Biochemist: The target is a diguanylate cyclase from Gammaproteobacteria.

Its sequence is: MLARKMDAMAHRDPLTGLANRRHFDRVCKHAIAQGTTLEVPLTVILLDVDFFKRYNDRYGHQAGDECLILVAECLEESVREPGDLVARYGGEEFVVLLQETNLAAGERVAQRIRSTLATRALPHEGSDVAPHLTLSQGFAQWRQGESLVMLLERVDGALYQAKEEGRNGYRLAS

The starting minibinder is: MMSEYDEVKRAIRLTWISMLKNHPEALDAAAEEIGDEEGAEELLEAIIELYGEDSPAGKAAKKMADLERKYDELR

Folding the sequences together gives this model.
Amino acid sequence: MLARKMDAMAHRDPLTGLANRRHFDRVCKHAIAQGTTLEVPLTVILLDVDFFKRYNDRYGHQAGDECLILVAECLEESVREPGDLVARYGGEEFVVLLQETNLAAGERVAQRIRSTLATRALPHEGSDVAPHLTLSQGFAQWRQGESLVMLLERVDGALYQAKEEGRNGYRLAS
Amino acid sequence: MMSEYDEVKRAIRLTWISMLKNHPEALDAAAEEIGDEEGAEELLEAIIELYGEDSPAGKAAKKMADLERKYDELR
């Protein structure tokens, strides 16, 4: 309890209450080390809020902060296993670690994230792709021998493709 | 298709990934110096203080800080 409270205070994003980037990188690196030894799968999803600058421009930064809090809630609702981690990786970028999770299971989580957010139907009049707030997602299953850096580079490429190919969706890393 | 805003966001992410790859010792040393409660800005400042602006780690931290500032201007 006390150690968990200290971790929550030390490794948390103050706006969303999610893990921060430093904590994610540390946990993911550890999970990769365990996955190497135990030969178990893990999957990472990188997410970005579509047209968030336009959201802030239209509704103000306070509304933008509330938007990020809502996204964080949707992510936590969609990712419920004890070994999994949801983090805020940047301003409007989020990342998810799914332990003991292969590619097919990871895709189901990406789908659940998309549908959970769609159910909230937060209006976004500045979006070019929907009347409500959406996310772009890139994901990959970690490969044996792959470092955290190599995995994140593959997932970044997938996220880039998701954005280039229409947003409001997800792409698997090659 | 990607705006300047989107390009800066990706540059921040890729620069951070590059720091994980190229400067892991600097990131660890800065984290130890500032403790777990401080945010990303304080971490970058600690790297610059520990290694100097002109060191490889300091230049990377400064590049990251400059990108964050540009992001704040664009959002």

Structural biologist: All structures and binding effects here are computed predictions, and experiments might show something different.

Biochemist: The first round is R10L. In the binder's first helix, R10 forms a salt bridge with target D156 and lies against target Y160. What does leucine do?

Structural biologist: It is predicted to impair binding, so the starting design stays the running best. L10 makes no lasting contact, and binder D6 loses its salt bridge to target R167. Leucine probably lacks the reach and charge this spot calls for.

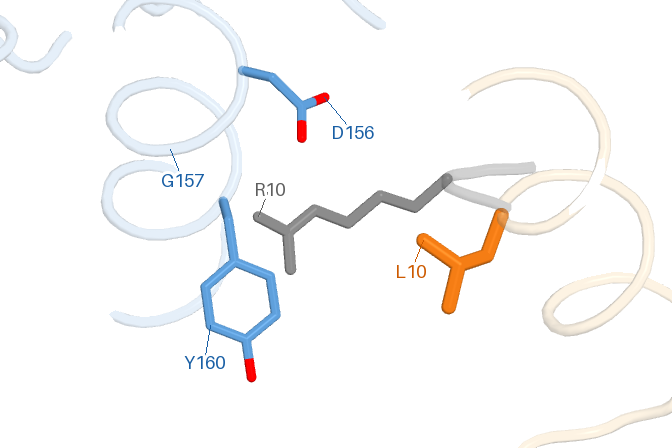
R10L beside target D156, G157 and Y160, with the old side chain gray, the new one orange and target residues blue. Throughout, dashed lines are the polar contacts of just the one model drawn; some don't hold up in repeat predictions, and the text doesn't count them.

Biochemist: One turn along, binder L14 rests against target D156. What about L14E?

Structural biologist: Predicted binding is sharply reduced, and the binder can no longer be placed reliably. The likely cause is repulsion between the new carboxylate and D156. Leucine stays.

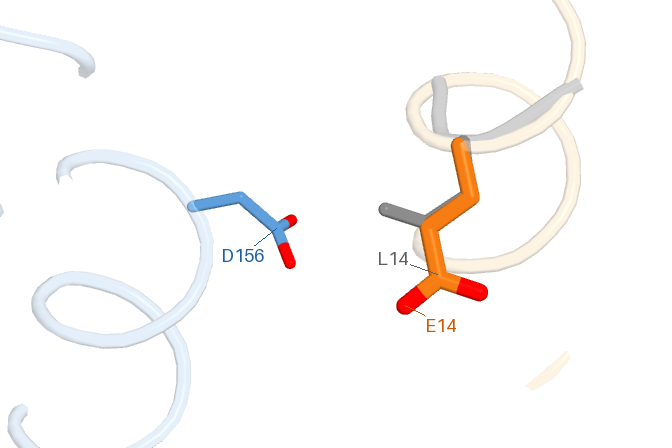
L14E laid onto the earlier design's pose, with target D156.

Biochemist: In helix 4, binder M64 only grazes target R21. How does M64F fare?

Structural biologist: The modelled interface improves, making this the running best. F64 still only grazes R21, but binder W16 now also packs against target R22. The ring may help indirectly, by adjusting the packing around the tryptophan.

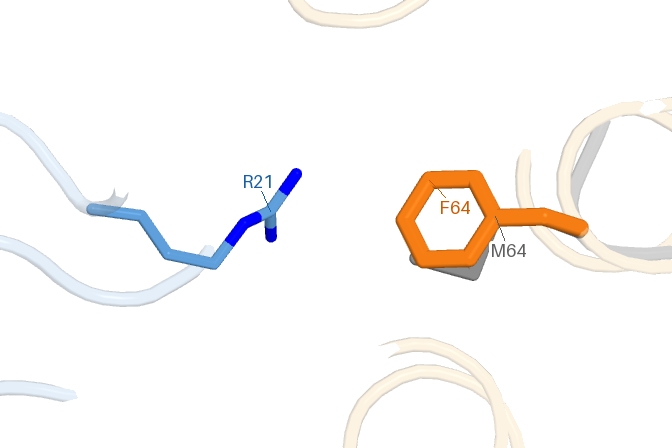
M64F with target R21.

Biochemist: Binder K9, in helix 1, forms salt bridges with target D48 and E92, close to the target's positive K163. What happens with K9R?

Structural biologist: It scores below the running best and is dropped. R9 pairs with target E92 and E93 but gives up D48, while binder Y71 loses target G91 and E92, and binder W16 loses target R22. The bulkier guanidinium seems to disturb a network that lysine fits.

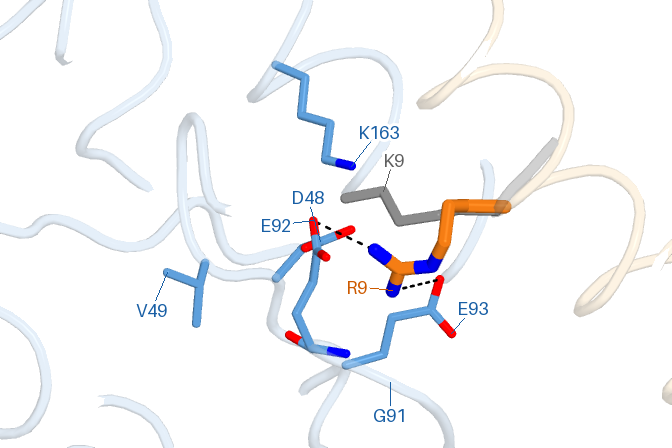
K9R among target D48, E92, E93 and K163.

Biochemist: Further along that helix, binder K21 leans on target V149. And K21V?

Structural biologist: That is expected to be a much weaker binder, with no dependable pose, so lysine remains. Valine is short and suits helices poorly, so lost reach or a less stable helix could be responsible.

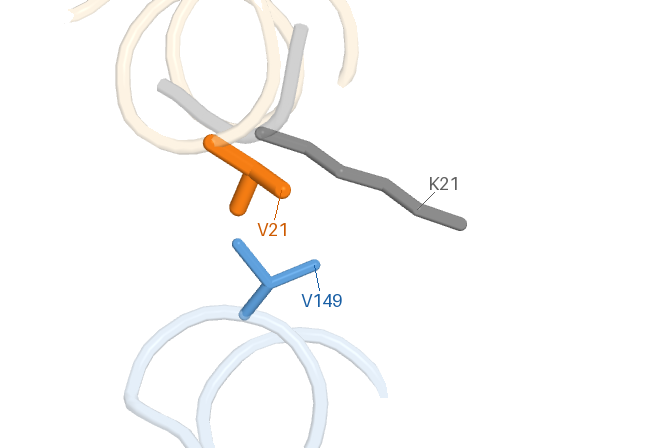
K21V with target V149.

Biochemist: Back to binder R10, with its salt bridge to target D156 and packing against target Y160. What does R10M give?

Structural biologist: The modelled interface deteriorates severely, and no trustworthy arrangement emerges. Both uncharged replacements do worse than arginine, which is kept, suggesting that the salt bridge matters. The contacts don't explain why methionine costs more than leucine.

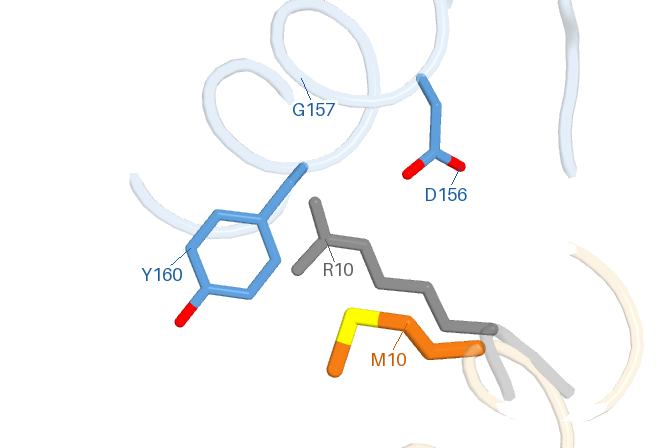
R10M with target D156, G157 and Y160.

Biochemist: And L14R, where the binder's leucine touches target D156?

Structural biologist: Predicted binding is essentially unchanged, so the running best keeps leucine. R14 forms a salt bridge with D156, but binder R10 and R13 already pair with that aspartate, so another partner may add little. Read alongside L14E, this suggests the position accepts a neutral or positive side chain but not an acid.

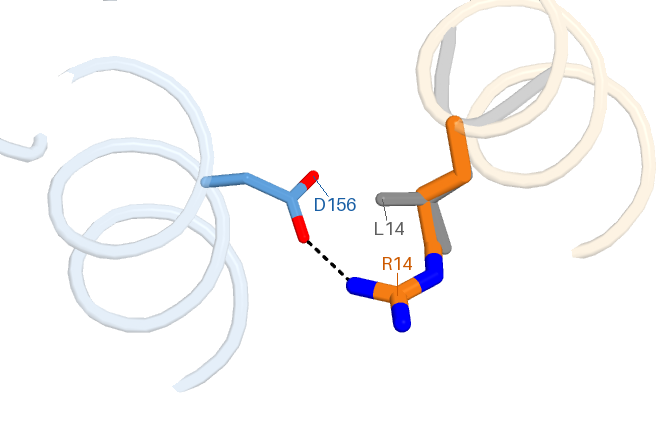
L14R with target D156.

Biochemist: Binder W16, in helix 1, packs against target R21, R22 and Y89 and hydrogen-bonds to target D25. What comes of W16Q?

Structural biologist: It scores far below the running best and is discarded. Q16 retains only the contact with R21. Glutamine can donate a hydrogen bond, but presumably cannot replace the broad indole surface against the arginines and tyrosine.

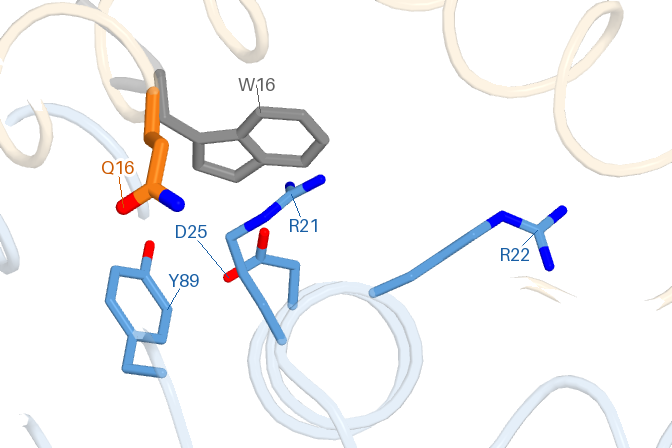
W16Q with target R21, R22, D25 and Y89.

Biochemist: E37 sits in a binder loop and just brushes target R22. How about E37S?

Structural biologist: The substitution is predicted to impair binding, so glutamate stays. S37 makes only a glancing contact with target A10. Removing a negative charge near the target's arginines may matter, though such faint contacts cannot settle it.

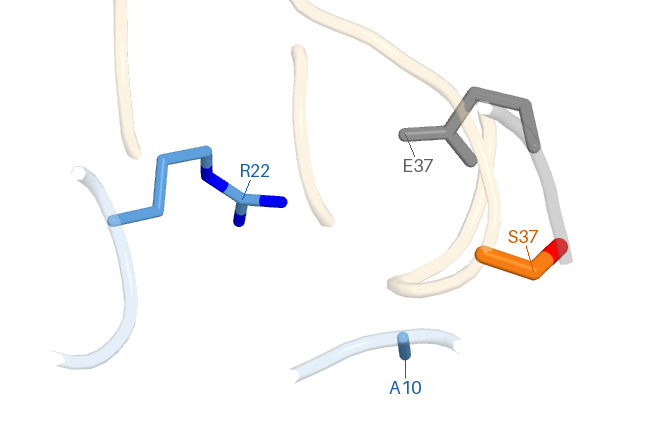
E37S with target A10 and R22.

Biochemist: In helix 4, binder L74 has a backbone hydrogen bond with target K53. What does L74V do?

Structural biologist: Predicted binding falls steeply, leaving no credible bound structure, and leucine is retained. A backbone bond doesn't explain a side-chain preference, although branched valine might distort the helix end that presents it.

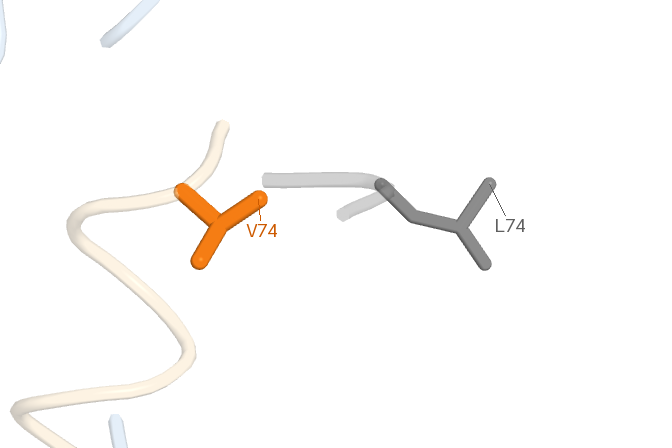
L74V laid onto the earlier design's pose, with no target residue near enough to draw.

Biochemist: Binder Y5, early in helix 1, lies against target K53 and E92 and hydrogen-bonds to the latter. What about Y5K?

Structural biologist: It is expected to be a far weaker binder, and its placement becomes uncertain. Lysine could in principle pair with E92, but it probably sacrifices the ring's packing and brings a like charge near K53. Tyrosine stays.

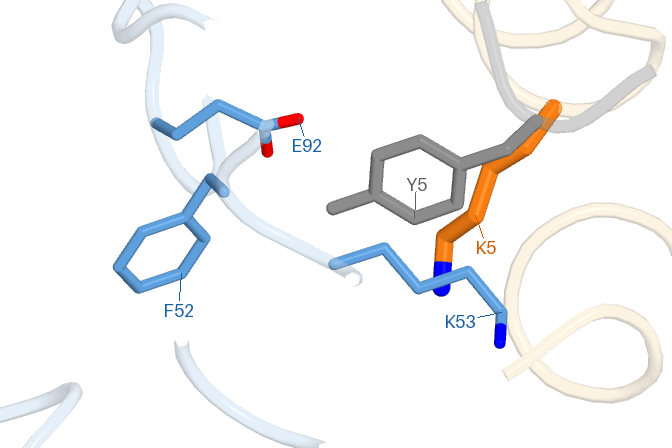
Y5K with target F52, K53 and E92.

Biochemist: In the same helix, binder I17 nestles against target L152 and E153. How does I17K turn out?

Structural biologist: It is predicted to impair binding greatly, with no convincing docked position, so isoleucine is kept. Despite the nearby glutamate, this patch appears to need nonpolar packing, and burying a charge there would be costly.

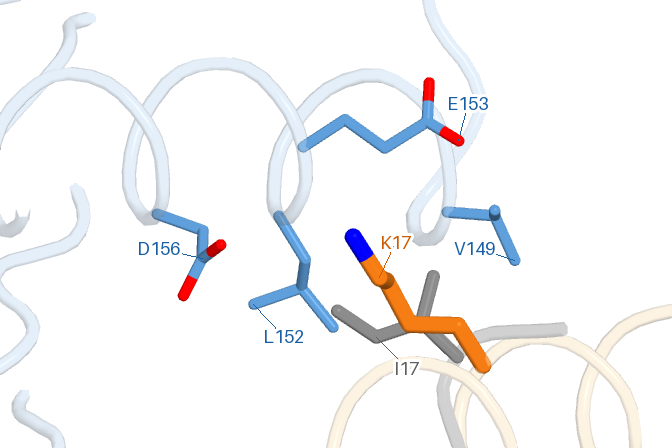
I17K with target V149, L152, E153 and D156.

Biochemist: Binder D6, also in helix 1, forms a salt bridge with target R167. What follows from D6E?

Structural biologist: It scores about level with the running best and is not adopted. E6 pairs with target K163 instead and comes near the target's negative D48, while binder M2 gains target E164 and binder R13 loses target Y89. These changes plausibly cancel.

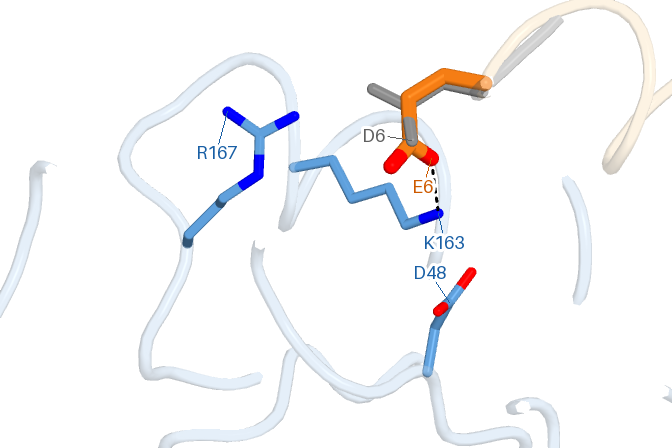
D6E with target D48, K163 and R167.

Biochemist: Binder I48, in helix 3, has no consistent contact with the target. What does I48K do?

Structural biologist: Predicted binding is improved, and this becomes the running best. K48 doesn't engage the target either, though binder M1 gains a backbone hydrogen bond with target R167. The effect is presumably indirect, and the contacts don't show how it arises.

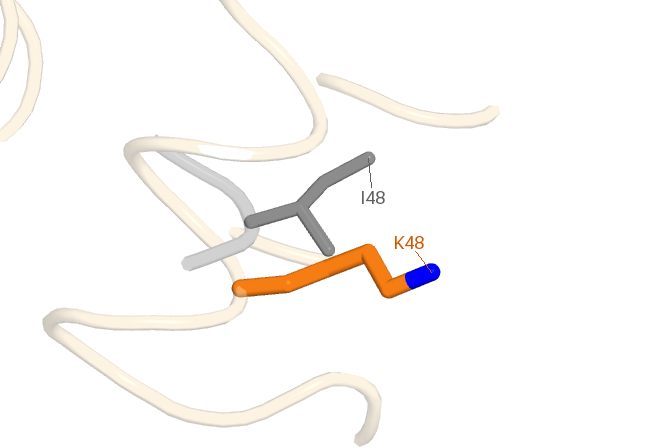
I48K, with no target residue near enough to draw.

Biochemist: Binder E7, in helix 1, lightly touches target Y160. And E7Y?

Structural biologist: The modelled interface deteriorates drastically, leaving the binding mode unresolved, so glutamate stays. That light contact doesn't account for so large a loss.

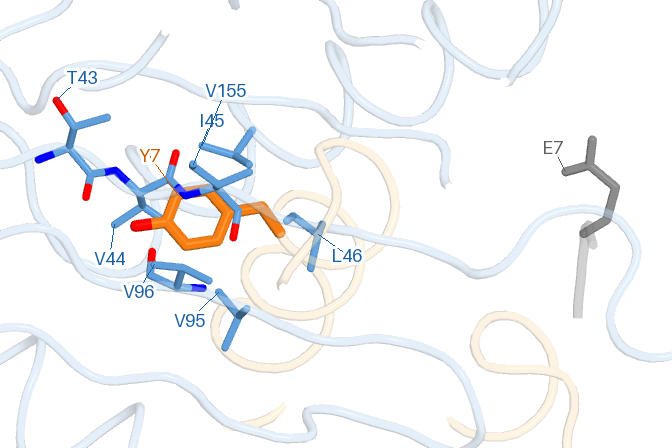
E7Y laid onto the earlier design's pose, with target residues including I45, L46, V95 and V155.

Biochemist: Which design comes out best overall?

Structural biologist: The one carrying M64F/I48K, which is expected to be a much stronger binder than the start and has a confidently modelled interface.

Its sequence is: MMSEYDEVKRAIRLTWISMLKNHPEALDAAAEEIGDEEGAEELLEAIKELYGEDSPAGKAAKKFADLERKYDELR

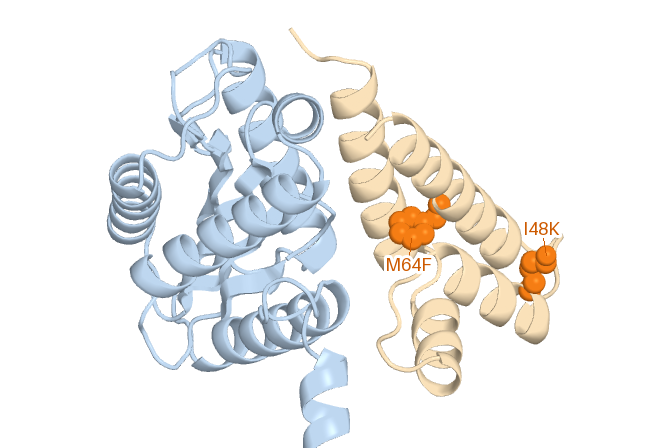
The final complex, with the target pale blue, the binder pale orange and the M64F/I48K side chains as orange spheres.

Biochemist: So what does this target want from a binder?

Structural biologist: The predictions favor an interface carried by the binder's first helix. At its center, K9, R10 and R13 supply positive charges for the target's acidic D48, E92, E93 and D156. Aromatic rings at binder positions 5 and 16 flank them, nonpolar I17 covers target V149 and L152, and either acid at position 6 can meet target K163 or R167. The binder's acidic loop, D36 to E38, lies by the target's arginine-rich helix, while binder Y71 and L74 reach target E92 and K53.

They disfavor uncharged replacements at binder position 10, an acid at 14, lysine at 5 or 17, glutamine at 16, and valine at 21 or 74. They also favor keeping E7 and E37, and lysine over arginine at 9. Both predicted gains, F64 and K48, come at binder positions with little or no target contact, so the favored approach is to preserve the binding face and vary the helices that support it.